Designing a minibinder for ribosomal RNA large subunit methyltransferase H

The target is ribosomal RNA large subunit methyltransferase H, a bacterial enzyme that methylates ribosomal RNA. The site spans helices and neighbouring loops, where hydrophobic side chains lie beside charged ones.

Target sequence: MLKINIITVGKVKEQYINDGIKEFSKRLSKYVSLKIVELAEEADNATSVDIESNRILAYLEKTKGYTILLDLKGKELDSVELSNKISKLTINYSEISFLIGGSKGINNMVREKCDYSLCFSKFTFPHQLFRLILLEQIYRSICIINNIKYHK

The starting binder has 66 residues and meets the site through helix 2, helix 3 and the loop between them.

Starting sequence: GRDVENEVPPEDREQYRRQMREFRAVRGPPMPDDLELDAYVEHITQEAFRDDIRRQHRERERRRRQ

The two are predicted to dock like this:
Amino acid sequence: MLKINIITVGKVKEQYINDGIKEFSKRLSKYVSLKIVELAEEADNATSVDIESNRILAYLEKTKGYTILLDLKGKELDSVELSNKISKLTINYSEISFLIGGSKGINNMVREKCDYSLCFSKFTFPHQLFRLILLEQIYRSICIINNIKYHK
Amino acid sequence: GRDVENEVPPEDREQYRRQMREFRAVRGPPMPDDLELDAYVEHITQEAFRDDIRRQHRERERRRRQ
């Protein structure tokens, strides 16, 4: 069974977003082993990005498989292109990690550690919402790959 | 939808509309076999954009008063 890690910085505080995350996690659990990792967030200051990035790097040293960074400077893929990429990755990888940095971004050391950088849109979304958007897109990809139709 | 937009400060409603257009572009067309899930995601997204815009608006107003 494919393992998917979602590596994030900060907690989702809004209950309605957490409820959506729980719904997609439930649906995904039929097809993948999903793990959501919430790394600690720092208060806004001059060193926050580097402290958060160091936490990410420490976590990535423990991970296996292919790591995709969500980054505004990444390659833009639509839903079909993303599903094709995930499908091709499963030929050689049993584990795929998606990384969402903190709201202030990540440093270049994190970018260099990741295997691929993905951009959904150059327009910035609220950070907590982005986690839900990612889960929805992963679910679409799994449905496309497995020829599954959305049902009630 | 449009009710959530009315809860956005008038000066920020064009930003809200742009954010919703970008979300829909990223997500792609609704998958017809589960329109309830699509509507659910749309609603959560609308609320999240509204809440974030309201938070930004409150921060701007607080700074003006200092």

All structures and effects on binding here come from computation, with none measured experimentally. Each variant is compared with the baseline, the best design so far, and its changes carry forward only where stated.

1. What happens when binder Glu36 goes to Gln and Ile44 to Met, both in helix 3? Prediction: a large loss in binding. In the baseline, Ile44 rests against target Tyr16, Ile17 and Leu132, while Glu36 has no lasting contact. The variant cannot be placed reliably on the target. The hydrophobic patch may prefer branched isoleucine to flexible methionine, though neither change is tested alone.

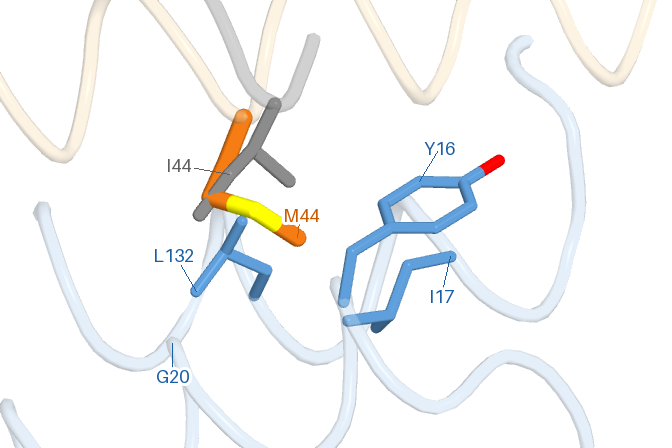
Ile44 to Met is overlaid on the earlier pose, with the old side chain gray, the new one orange, and target Tyr16, Ile17, Gly20 and Leu132 blue. The close-ups each come from a single predicted structure, whose polar contacts are dashed; a bond that most other predictions lack is treated as absent in the text.

2. How does the binder fare with Asp33 to Ala in the loop and Ala48 to Gln in helix 3? Prediction: the pair is expected to hurt badly. In the baseline, Asp33 touches target Lys149 and Tyr150, and Ala48 sits against target Leu129. No dependable bound arrangement emerges for the variant. Glutamine may crowd a space suited to alanine, but removing the loop contacts could also matter.

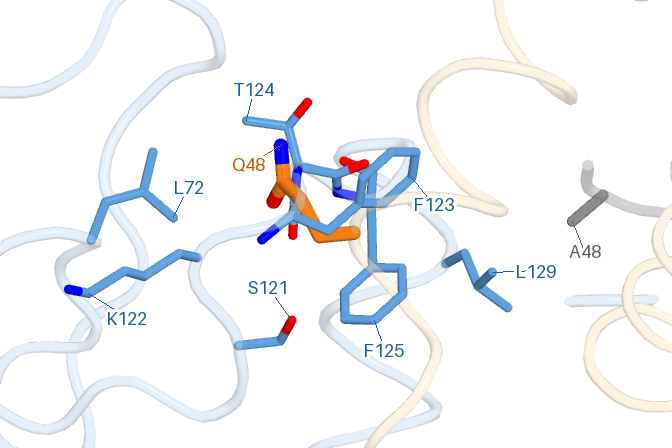
Ala48 to Gln is overlaid on the earlier pose near target Phe123, Phe125 and Leu129.

3. What does Met31 to Leu do in the binder's loop? Prediction: a gain, and this variant becomes the baseline. Methionine lies against target Arg140 and Tyr150, whereas leucine keeps only Arg140. Binder Glu22 also loses its hydrogen bond to target Ser121, and binder Asp34 its contact with target Tyr150. These losses do not explain the improvement.

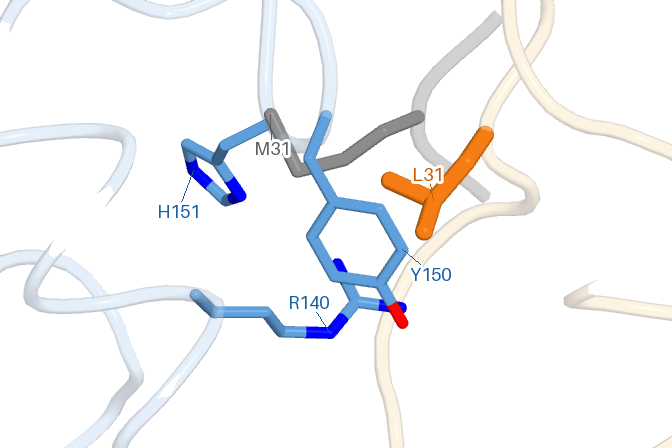
Met31 to Leu appears with target Arg140, Tyr150 and His151.

4. What follows from Glu47 to Asp in binder helix 3? Prediction: binding suffers a large loss. Glutamate lies against target Tyr16 and shares a backbone hydrogen bond with it. With aspartate, the binder's placement is uncertain. The charge is unchanged, so the shorter reach or aspartate's weaker tendency to form a helix may be responsible.

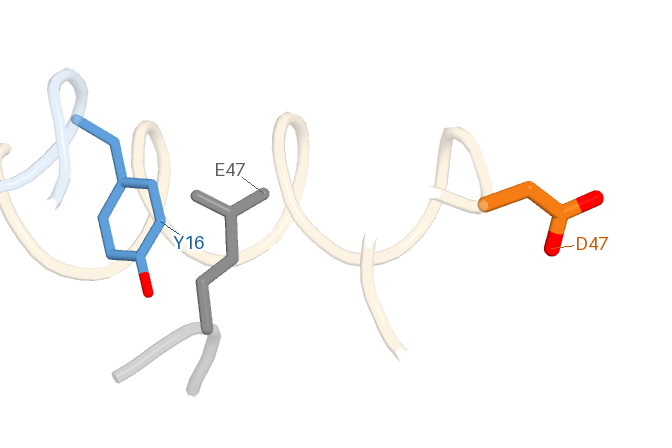
Glu47 to Asp is overlaid on the earlier pose beside target Tyr16.

5. How does Leu37 to Arg in binder helix 3 compare? Prediction: it is expected to hurt greatly. Leucine nestles among target Phe24, Arg27 and Tyr139, and the variant has no convincing bound position. A positive side chain probably suits neither the aromatic rings nor the target's arginine.

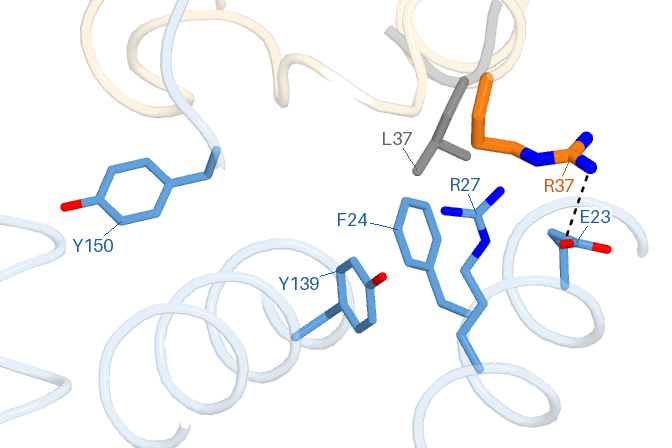
Leu37 to Arg is shown among target Glu23, Phe24, Arg27, Tyr139 and Tyr150.

6. What about Leu31 to Pro in the binder's loop, with Tyr40 to Glu in helix 3? Prediction: a loss. Leu31 touches target Arg140 and binder Tyr40 covers target Gly20, but neither replacement holds a steady contact. Lost packing, proline's restricted backbone or the added charge could each contribute.

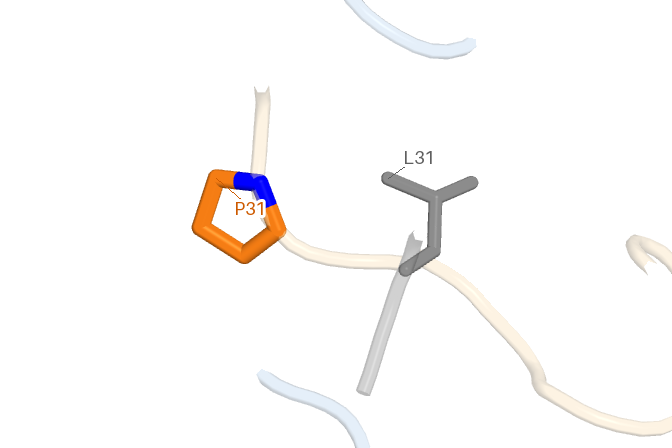
Leu31 to Pro is shown with the old binder overlaid on the new pose.

7. What comes of Thr45 to Ala and Glu47 to Leu in binder helix 3? Prediction: together they are expected to help, and both enter the baseline. Position 45 only grazes target Leu129 before and after. Leu47 retains the packing and backbone hydrogen bond with target Tyr16. Leucine may offer that ring a better nonpolar partner, and both new residues favor helices, but the credit cannot be divided.

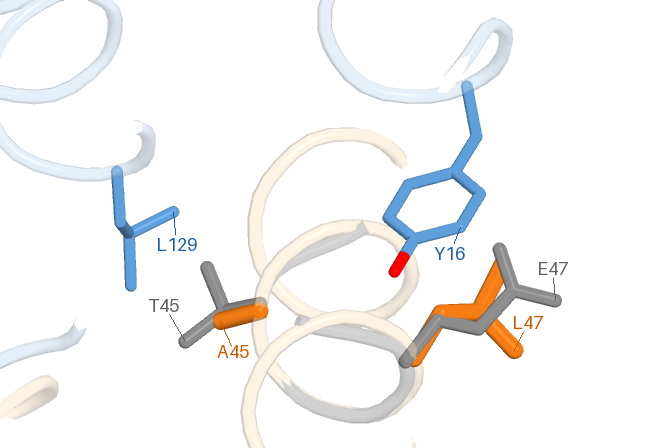
Glu47 to Leu and Thr45 to Ala appear with target Tyr16 and Leu129.

8. What is the effect of Glu22 to Gln in binder helix 2? Prediction: essentially no change, so Glu22 stays. Both side chains lie against target Phe123 and Phe125, although binder Gln19 loses its contact with Phe123. The negative charge at position 22 seems dispensable.

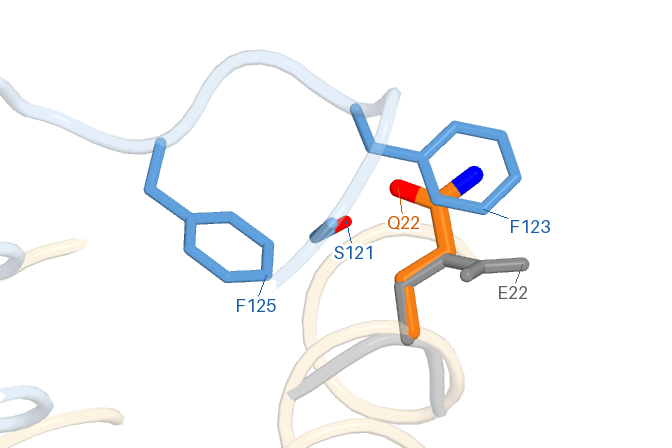
Glu22 to Gln is drawn beside target Ser121, Phe123 and Phe125.

9. How does the binder respond to Phe23 to Ile in helix 2? Prediction: binding gains, and Ile23 joins the baseline. Phenylalanine touches target Leu129 and Ile133, while isoleucine touches Phe125 and Ile133. Binder Arg27 now reaches target Ile133 too, and binder Leu31 trades target Tyr139 for Cys143. The smaller hydrophobic side chain may let its neighbours settle more favorably.

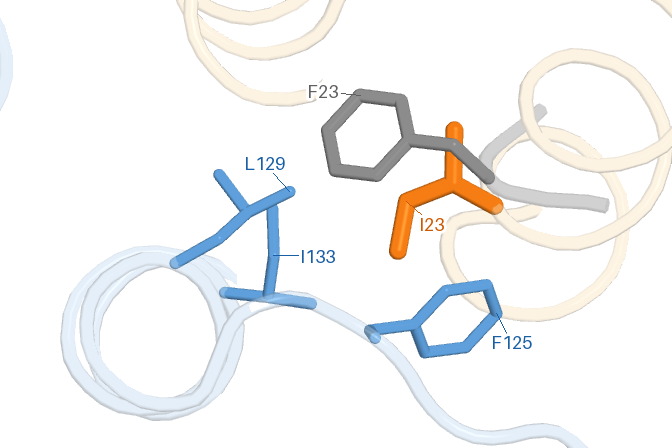
Phe23 to Ile appears with target Phe125, Leu129 and Ile133.

10. What results from Gly28 to Lys in the binder's loop and Phe49 to Met in helix 3? Prediction: a steep loss. Gly28 makes a backbone hydrogen bond to target Arg140, and Phe49 fits against target Phe125, Pro126 and Leu129. The variant finds no reliable placement. The loop may need glycine's flexibility, the hydrophobic patch may need the broad ring, or both.

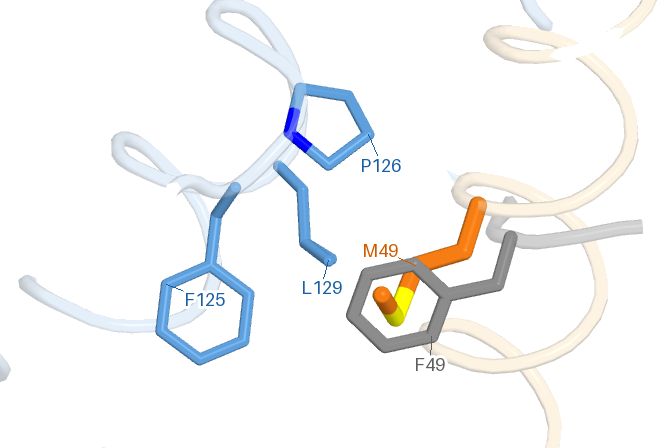
Phe49 to Met is shown beside target Phe125, Pro126 and Leu129.

11. What happens with binder Arg27 to Asp in helix 2? Prediction: this is expected to hurt severely. Arginine lies along target Ile133 and Glu136, forms a salt bridge with Glu136, and makes backbone hydrogen bonds to target Gln137 and Arg140. Aspartate loses these and puts a negative charge near Glu136. Repulsion and lost contacts probably outweigh new packing elsewhere, such as binder Val26 against target Gln137.

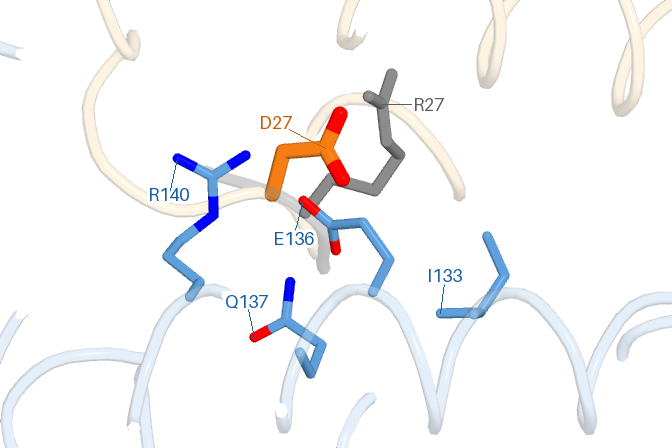
Binder Arg27 to Asp appears with target Ile133, Glu136, Gln137 and Arg140.

12. How do Glu22 to Phe in binder helix 2 and Val41 to Arg in helix 3 fare? Prediction: they bring a large loss. Glu22 contacts target Phe123 and Phe125, while Val41 sits against target Phe24 and Glu136. How the variant would dock is unclear. Arginine may be too bulky for valine's place, even with a negative charge nearby, but the new phenylalanine could share the blame.

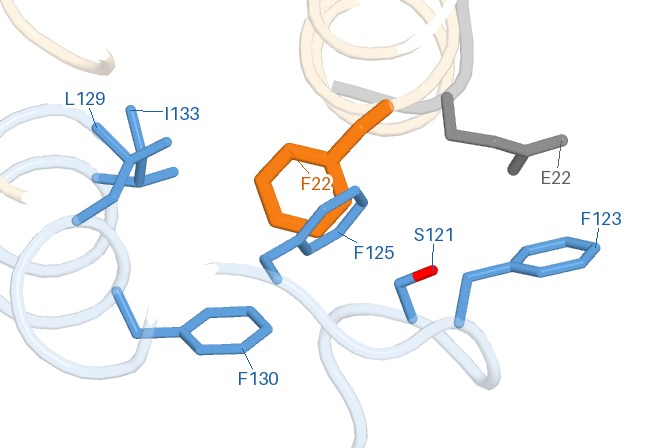
Glu22 to Phe is overlaid on the earlier pose near target Ser121, Phe123 and Phe125.

13. What do Tyr40 to Trp and Phe49 to Glu do in binder helix 3? Prediction: a heavy loss results. In the baseline, Tyr40 touches target Gly20 and Glu23, and Phe49 covers target Phe125, Pro126 and Leu129. The variant yields no trustworthy complex. Placing a charge against that hydrophobic patch is a plausible cause, although tryptophan's effect is not separated out.

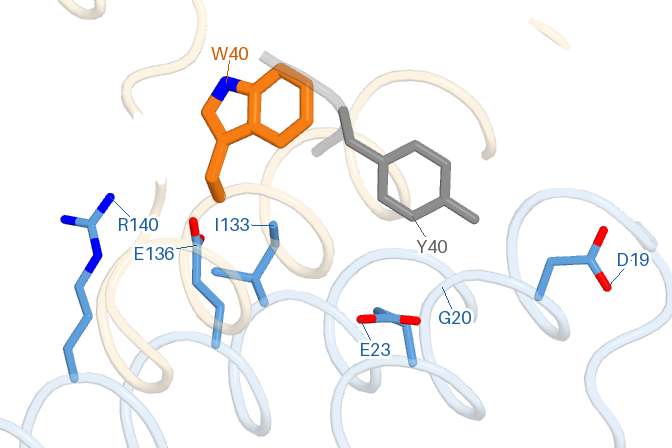
Tyr40 to Trp is overlaid on the earlier pose near target Asp19, Gly20 and Glu23.

14. What follows from Leu47 to Met in binder helix 3? Prediction: binding is about level, and Leu47 stays. Methionine preserves the packing and backbone hydrogen bond with target Tyr16, and binder Ala48 adds a backbone hydrogen bond to the same residue. Either medium-sized nonpolar side chain appears to suit the ring.

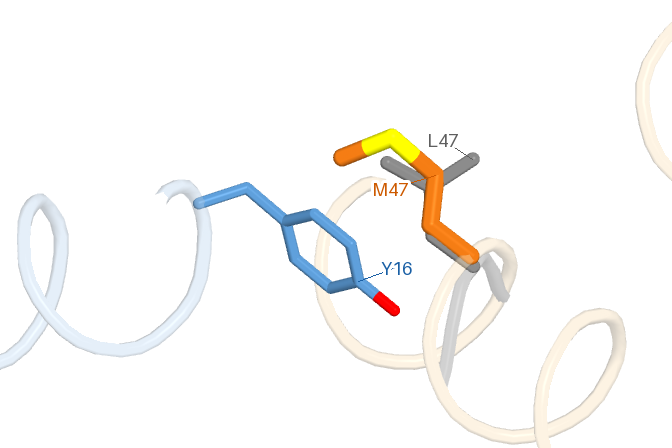
Leu47 to Met is drawn beside target Tyr16.

15. What about Glu7 to Leu in binder helix 1, with Ile23 to Val in helix 2? Prediction: the combination is expected to hurt greatly. Position 7 has no lasting target contact in either form. Val23 still touches target Phe125 but no longer reaches target Ile133, suggesting that valine is too short to span the patch. An effect of Leu7 on the binder's own fold cannot be excluded.

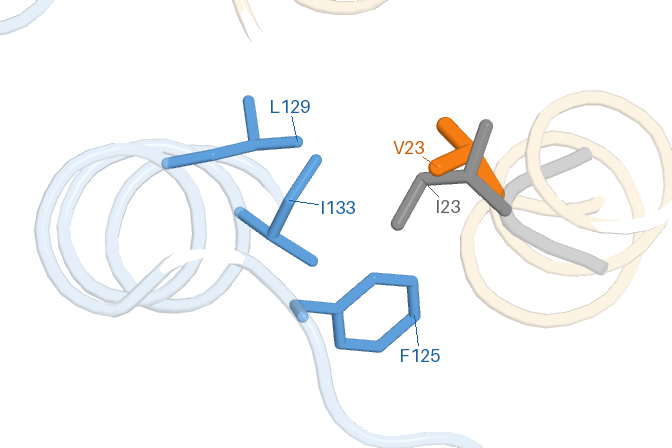
Ile23 to Val appears with target Phe125, Leu129 and Ile133.

16. How does Leu37 to Arg in binder helix 3 fare on the present baseline? Prediction: again a large loss. This time arginine is modelled against target Phe24 and Arg27, but it lacks leucine's contact with target Tyr139. Its charge sits close to target Arg27, supporting the inference that repulsion contributes.

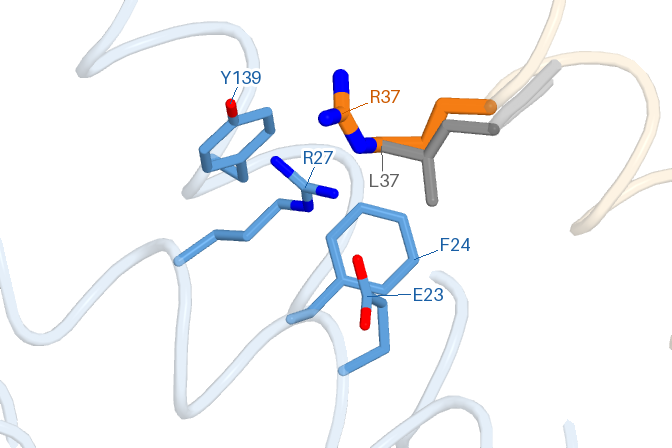
Leu37 to Arg is shown with target Glu23, Phe24, Arg27 and Tyr139.

17. What comes of Pro30 to Ala in the binder's loop and Ala45 to Lys in helix 3? Prediction: the loss is large. Pro30 only brushes target Arg140, whereas Ala30 forms a backbone hydrogen bond to it. Lys45, like alanine, touches target Leu129. However, binder Arg27 loses its contact with target Ile133 and its hydrogen bond to Arg140, and binder Leu31 leaves target Cys143. A looser loop or lysine's bulk could cause this shift.

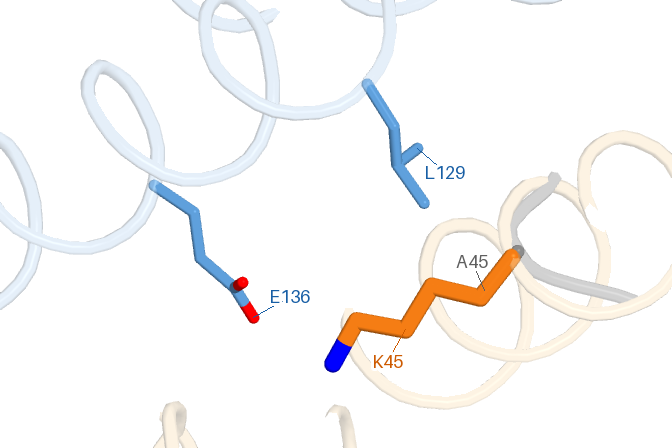
Ala45 to Lys is drawn with target Leu129 and Glu136.

18. What is the effect of Leu47 to Tyr in binder helix 3? Prediction: it is expected to hurt badly. Leucine has packing and a backbone hydrogen bond with target Tyr16, while the variant cannot be positioned with confidence. Since methionine is tolerated here, the rigid ring may simply be too large.

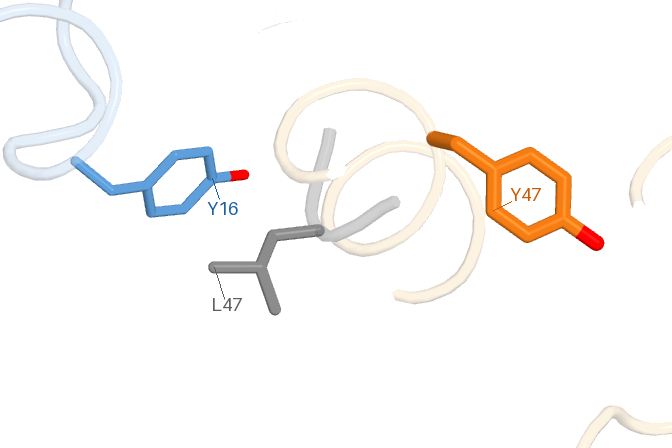
Leu47 to Tyr is overlaid on the earlier pose beside target Tyr16.

19. How does Tyr40 to Ser in binder helix 3 compare? Prediction: little difference, so Tyr40 stays. Serine gives up tyrosine's contacts with target Gly20 and Glu23, while binder Asp34 gains one with target Tyr139. Either the ring contributes little or the new contact compensates.

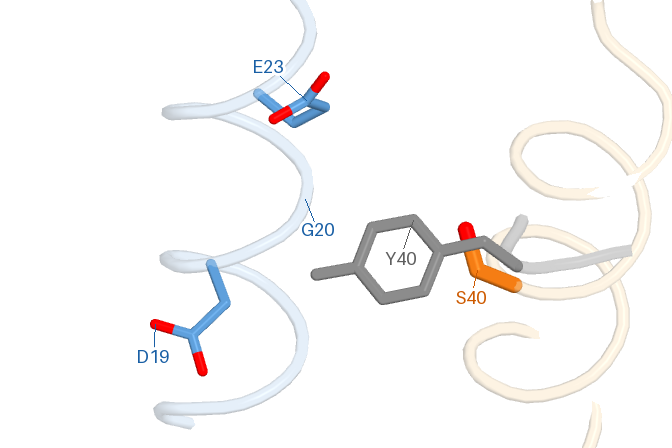
Tyr40 to Ser appears with target Asp19, Gly20 and Glu23.

The best design overall is variant 9, which carries Phe23 to Ile, Met31 to Leu, Thr45 to Ala and Glu47 to Leu. Together these give a large predicted gain over the start.

Final sequence: GRDVENEVPPEDREQYRRQMREIRAVRGPPLPDDLELDAYVEHIAQLAFRDDIRRQHRERERRRRQ

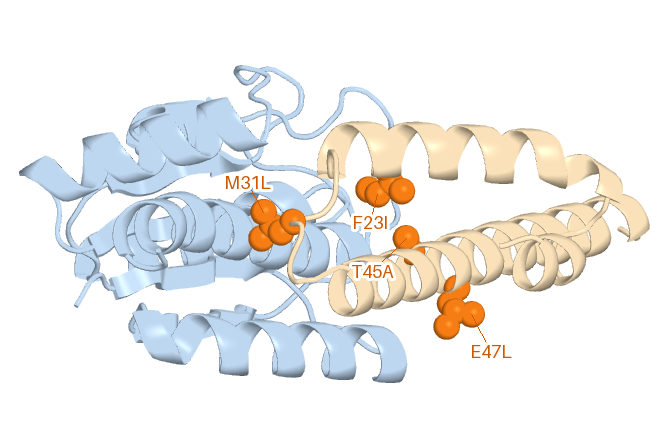
The final complex shows the target in pale blue and the binder in pale orange, with side chains that differ from the start as orange spheres.

The predictions favor a closely fitted hydrophobic face on binder helix 3. Leu37 and Val41 meet target Phe24, Ile44 meets target Tyr16, Ile17 and Leu132, and Phe49 covers target Phe125, Pro126 and Leu129. Small alanines at binder positions 45 and 48 suit target Leu129, while leucine or methionine at 47 suits target Tyr16. Elsewhere in the binder, isoleucine is favored at 23, spanning target Phe125 and Ile133, and leucine at 31, beside target Arg140.

Matching charges border this face. Binder Arg27 pairs with target Glu136, and binder Asp34 and Asp38, neither varied here, are modelled in salt bridges with target Arg27 and Arg140, respectively. The binder is predicted to tolerate glutamine at 22 and serine at 40.

The clearest things to avoid in the binder, according to the predictions, are aspartate at 27, arginine at 37, and aspartate or tyrosine at 47. With less certainty, paired changes also argue against long polar or charged side chains at 41, 45 and 48, shortening Ile23, and replacing Gly28, Ile44 or Phe49.